# A nanobody against a YbgA family protein

The target is a YbgA family protein from Clostridium thailandense.

Target sequence: MIDKAERKRIEEEWAKYKYCIMERSYKFYKEISKSLSHSNISYEQFIGQINQFMSIKTDKSQILNTIYHVWGYFKKIASEEEKKQVLILINKYKNNQCSEREIKTLLYQYALKYNVTYLINSYYFNK

Starting nanobody, numbered sequentially along the chain: QVQLVETGGGLVQTGGSLRLSCKASGRTDDILIVGWFRQAPGKERDFVAKINIVLEETTYADSVKGRFTISRDNASNMVYLLMNNLKPEDTAVYYCAASEFVYLYGLSPEDYDYWGQGTQVTVSS

All structures and outcomes described here are computational predictions, not experimental measurements.

## CDR2 and CDR1 around target K83 and Y68

Trial 1 makes the mutation E56D in the binder's CDR2, where E56 forms a salt bridge with target K83. Predicted binding is improved, and the variant becomes the running best. D56 keeps the salt bridge with a shorter side chain, and binder R72 no longer lies close to the like-charged target K75. Relief of that repulsion may account for the gain.

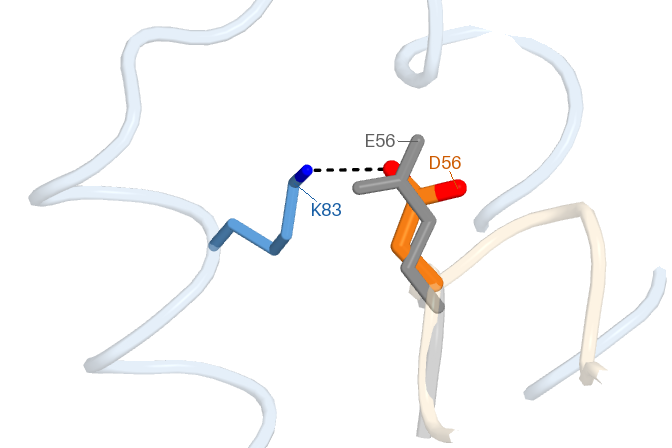
E56D beside target K83, with the old side chain in gray, the new one in orange and the target in blue. These views use one predicted model apiece and draw its polar contacts as dashes; the discussion ignores those that don't recur across predictions.

Trial 2 tests L32V in CDR1, at a leucine that rests against target Y68 and H69. Computed binding goes down sharply, so L32 stays. The variant has no reliably modelled binding position. Valine is shorter and branches nearer the backbone, so it probably cannot reach the two rings as leucine does.

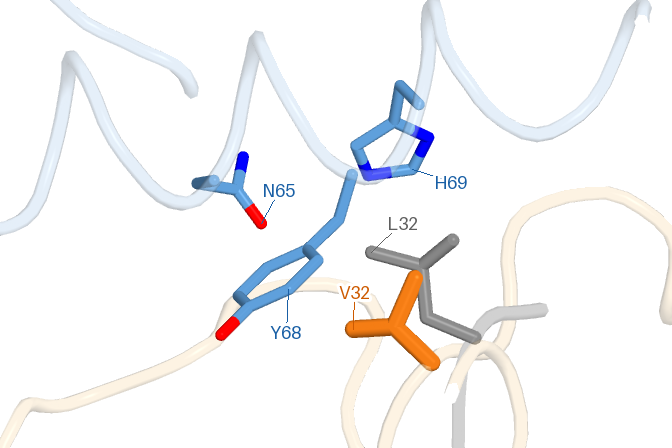
L32V with target N65, Y68 and H69.

Trial 3 introduces L55G in CDR2, where the leucine contacts target Y68, W71 and L87. The result is a large predicted loss, and the mutation is dropped. How this variant would sit on the target is uncertain. Glycine likely leaves the hydrophobic patch uncovered and may also loosen the loop.

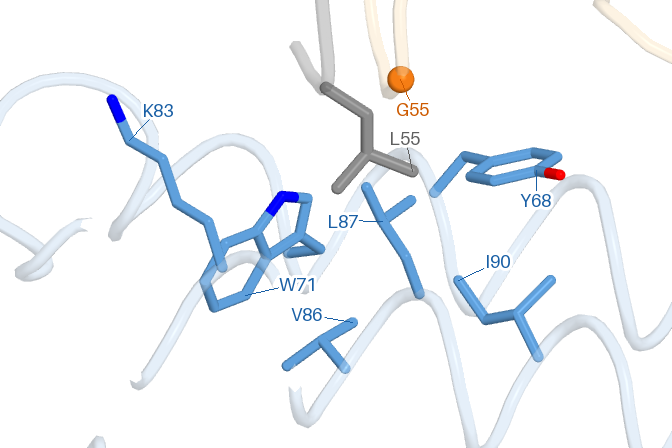
L55G with target Y68, W71, K83 and L87.

## CDR3 and CDR2 along the target's N65 to W71 surface

Trial 4 adds a hydroxyl in CDR3 through F101Y. The phenylalanine lies against target Y26, S61, Q62 and N65. Predicted binding is essentially unchanged, and the running best keeps F101. Tyrosine preserves most of the packing and forms hydrogen bonds to target S61 and Q62. These bonds may only repay the cost of stripping water from the polar groups.

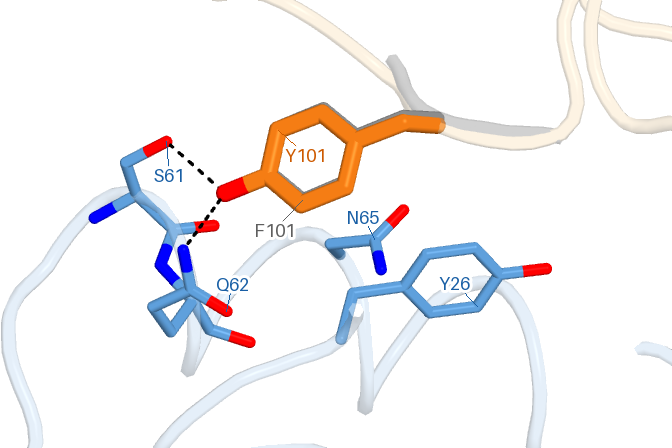
F101Y among target Y26, S61, Q62 and N65.

In trial 5, L55R replaces the binder leucine that meets target Y68, W71 and L87. The modelled interface deteriorates severely, and L55 is retained. No dependable arrangement of the complex emerges. A plausible reason is that arginine brings a charge to a nonpolar patch, where burying it is costly.

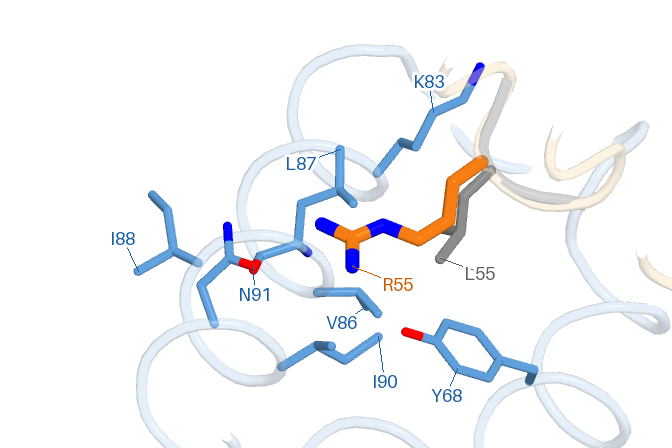
L55R laid onto the earlier design's pose, near target Y68, K83, L87 and I90.

Trial 6 pairs N52L in CDR2 with V102G in CDR3. Binder N52 only grazes target Y68, while V102 leans on that ring and has a backbone hydrogen bond with target N65. The pair gives a predicted gain, and both mutations enter the running best. L52 now packs against Y68, G102 gives up the ring contact but keeps the hydrogen bond, and binder L104 reaches target K94. Leucine may suit the aromatic surface better than asparagine, with glycine letting CDR3 settle, but their contributions cannot be separated.

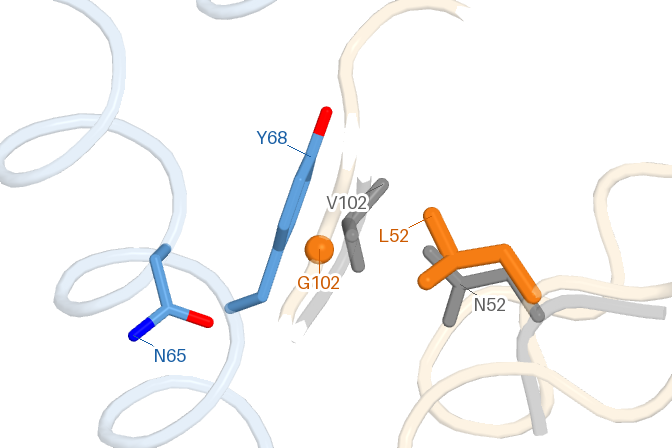
V102G and N52L with target N65 and Y68.

Trial 7 combines L55P and F101L. Binder L55 covers target Y68, W71 and L87, and F101 touches target Y26, S61, Q62 and N65. Predicted binding is greatly reduced, and neither mutation is kept. The new contacts cannot be assigned with confidence. Proline may distort CDR2, and leucine lacks phenylalanine's broad, flat face, so either could contribute.

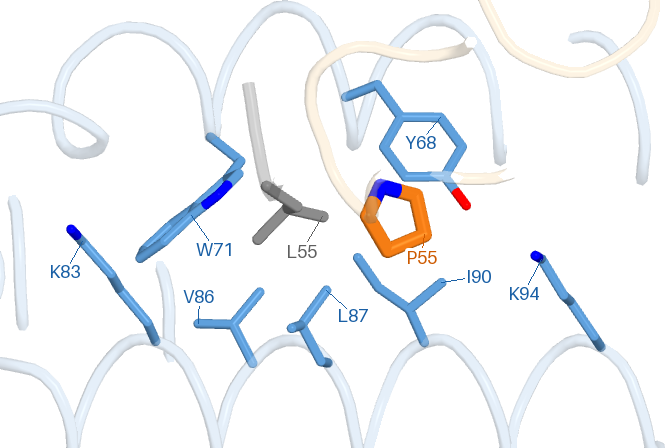
L55P with target Y68, W71, L87 and I90.

Trial 8 changes neighbors in CDR2 with V54L and L55G. V54 contacts target Y68, W71 and K75 and has a backbone hydrogen bond with W71, while L55 sits on target Y68, W71 and L87. The pair is predicted to destabilize the complex strongly and is discarded. The binder finds no well-defined placement. Since L55G alone gives a similar loss, the trial says little about V54L.

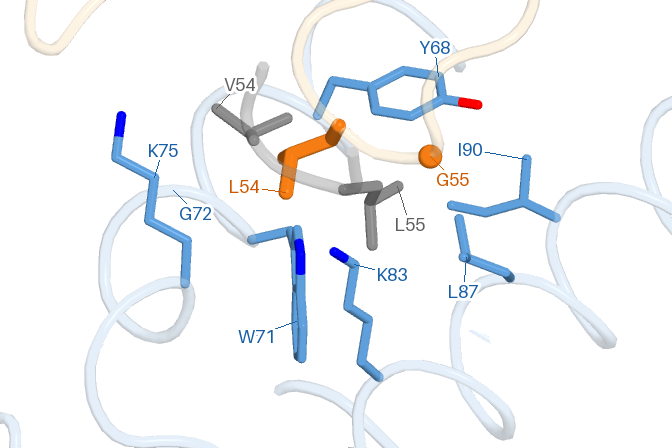
V54L and L55G with target Y68, W71, K75 and L87.

Trial 9 installs aromatic side chains through L55W and G102F. Binder L55 faces target Y68, W71 and L87, and the G102 backbone bonds to target N65. Computed binding falls steeply, leaving the running best as it is. The bound geometry is unresolved. Either ring may be too bulky for the available space, despite its hydrophobic character.

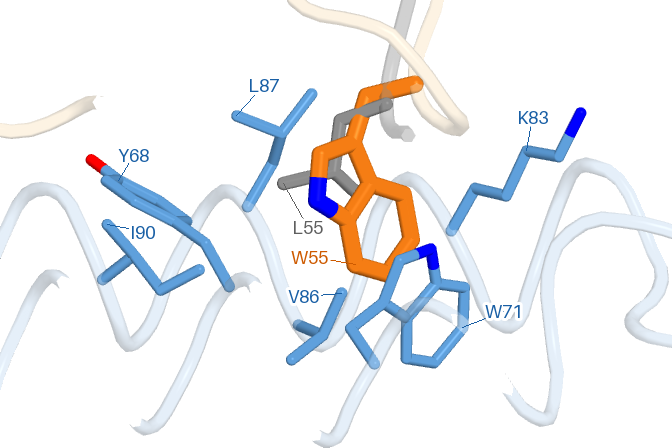
L55W laid onto the earlier design's pose, with target Y68, W71, K83 and L87.

## The CDR1 edge and the loops facing target S61 to W71

Trial 10 makes D30Y in CDR1, where the aspartate only brushes target Y26, K30 and H69. A large predicted loss follows, and D30 stays. The variant cannot be placed reliably, and the faint original contacts do not explain so large an effect. Aspartate may support the loop's shape or complement target K30, or tyrosine may crowd this edge.

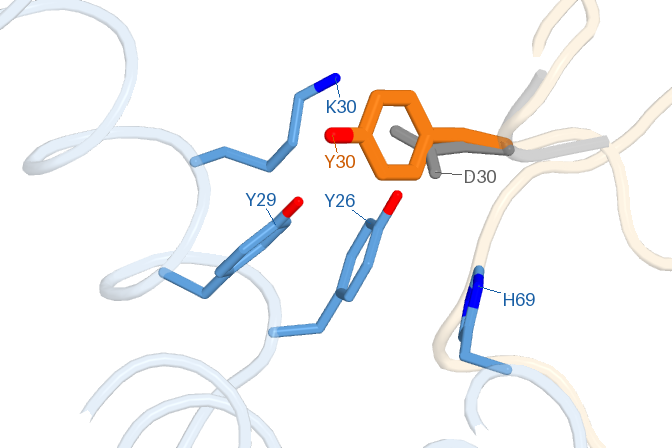
D30Y laid onto the earlier design's pose, near target Y26, Y29, K30 and H69.

Trial 11 brings S99T and Y103G into CDR3, at positions with no consistent target contact. The modelled interface improves, and both mutations are carried forward. T99 still makes no lasting contact, G103 lightly touches target S61, L64 and N65, and binder L104 loses its packing against target K94. These contacts do not explain the gain. A change in loop shape is possible, but neither mutation can be credited alone.

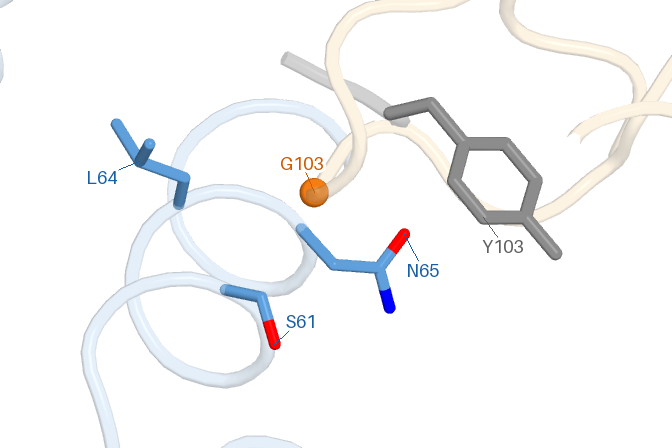
Y103G with target S61, L64 and N65.

Trial 12 tests L55K with G102V. Binder L55 now has a backbone hydrogen bond with target K83 besides its packing on Y68, W71 and L87, and G102 bonds to target N65. Predicted binding is much reduced, so both are dropped. No trustworthy model of the contacts results. Lysine probably suits the nonpolar patch as poorly as arginine. Valine is the original residue at 102, though it may fit the altered loop less well.

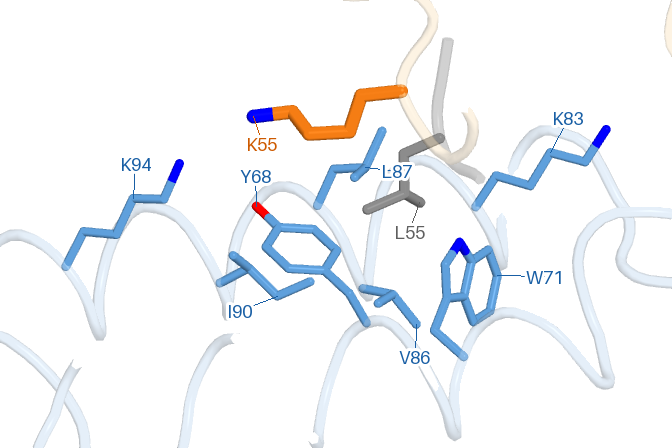
L55K with target Y68, W71, K83 and L87.

Trial 13 makes L104I in CDR3, where the leucine currently has no persistent target contact. Computed binding stays about level, and L104 remains. Isoleucine makes no lasting contact either, which is probably why exchanging these similar side chains matters little.

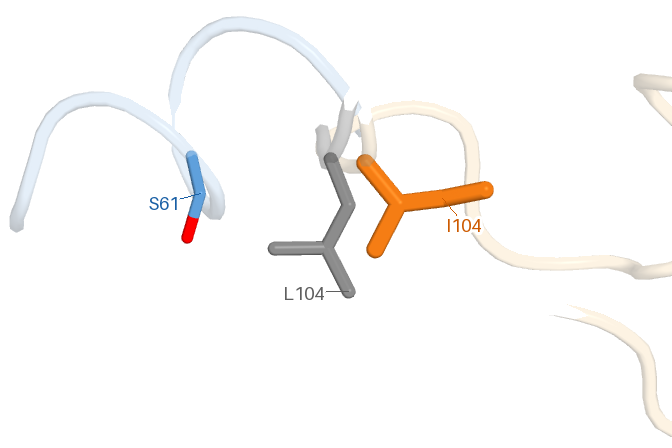
L104I near target S61.

## The loops around target L87 and K94

Trial 14 joins D30G and L55V. Binder D30 skims target Y26 and H69, while L55 contacts target Y68, W71 and L87 and has the backbone bond with K83. The modelled interface deteriorates greatly, and the pair is rejected. V55 retains only the L87 contact, and G30 just grazes H69. Binder L32 also loses target Y68, although binder E57 gains a salt bridge with target K94. Lost packing on the aromatic rings is a likely cause, but both mutations may have a part in it.

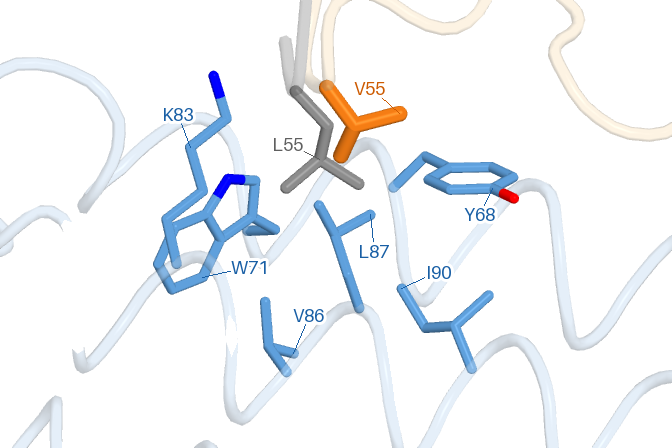
L55V with target Y68, W71, K83 and L87.

Trial 15 introduces G106N at a CDR3 glycine that has no regular contact with the target. The mutation is predicted to stabilize the complex and joins the running best. N106 does not engage the target steadily either. However, binder E57 now packs against target L87, G102 gains a hydrogen bond between its backbone and that of target N65, and L104 meets target K60. The effect is probably indirect, with asparagine restricting a flexible loop.

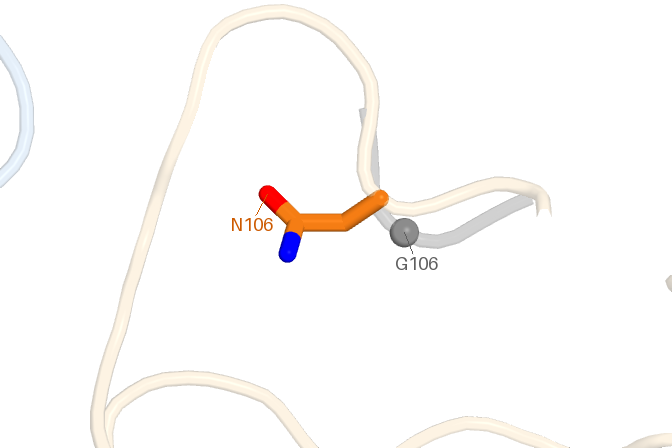
G106N, with no target residue close enough to be drawn.

Trial 16 shortens a CDR2 side chain with E57D. The glutamate lies against target L87 and forms a salt bridge with target K94. Predicted binding is about the same, so E57 stays. D57 keeps the packing but loses the salt bridge, suggesting that this charge pair contributes little, perhaps because water competes for it.

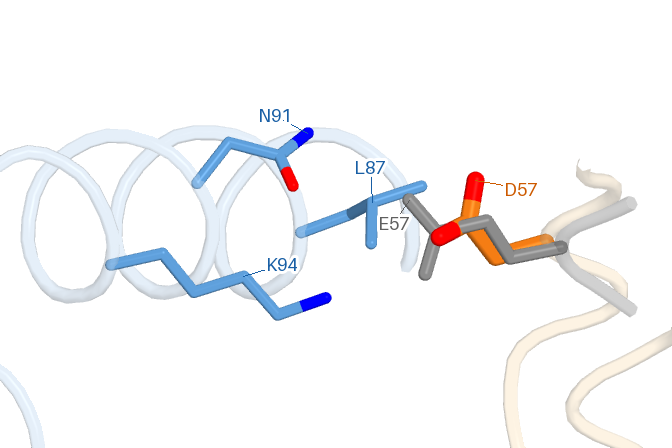
E57D with target L87, N91 and K94.

Trial 17 combines L55N and G103V. Binder L55 nestles against target Y68, W71, K83 and L87, and G103 lightly touches target S61, L64 and Y68. Computed binding goes down sharply, and neither mutation is adopted. The variant's position on the target is unclear. Asparagine may be too polar for the patch, and valine may crowd the spot where CDR3 approaches the target.

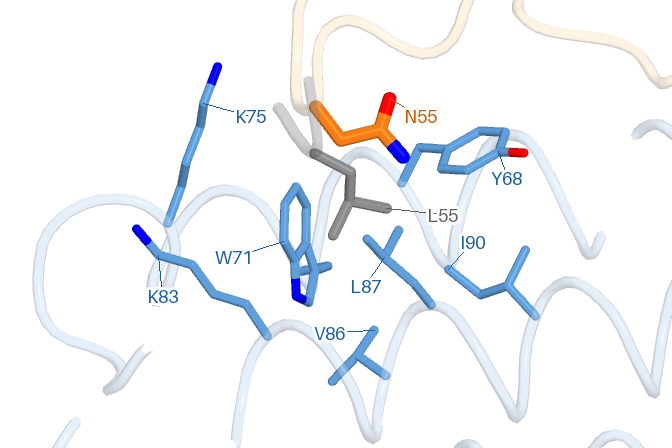
L55N with target Y68, W71, K83 and L87.

## The whole interface

The best design overall comes from trial 15 and carries N52L, E56D, S99T, V102G, Y103G and G106N. It shows a large predicted gain over the start, and its interface is modelled with confidence.

Final sequence: QVQLVETGGGLVQTGGSLRLSCKASGRTDDILIVGWFRQAPGKERDFVAKILIVLDETTYADSVKGRFTISRDNASNMVYLLMNNLKPEDTAVYYCAATEFGGLYNLSPEDYDYWGQGTQVTVSS

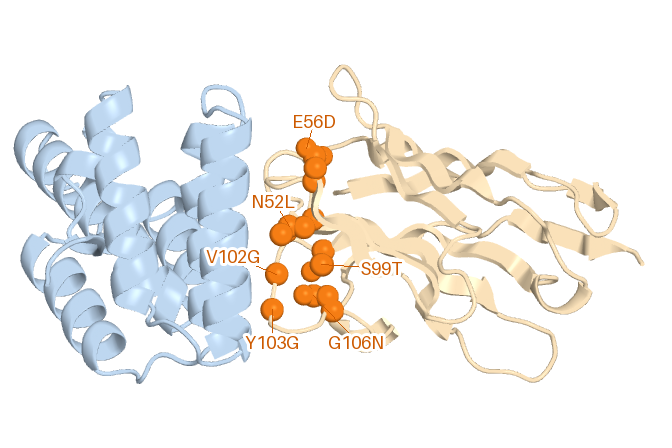
The final complex, with the target in pale blue, the binder in pale orange and the side chains that differ from the start as orange spheres.

The predictions favor a binder that covers the helical surface around target Y68, W71 and L87 with medium-sized aliphatic side chains, here L32, L52, V54 and L55. The evidence is most direct for leucine at 32 and 55, where single substitutions bring large predicted losses. Beside this patch, aspartate is preferred to glutamate at binder position 56, opposite target K83.

In CDR3, binder E100 pairs with target K30 and hydrogen bonds to Y26 and H69, although no trial varies it. Position 101 accepts phenylalanine or tyrosine. The favored loop has glycines at 102 and 103 near target N65, each introduced alongside another mutation, and asparagine at 106. Conservative changes at binder positions 57 and 104 make little predicted difference.

The predictions argue against shortening binder L32, placing tyrosine at 30, and removing or charging the side chain at 55. Every other replacement of L55 also accompanies a large predicted loss, as does adding bulk at G102 or G103, though these are seen only in paired mutations.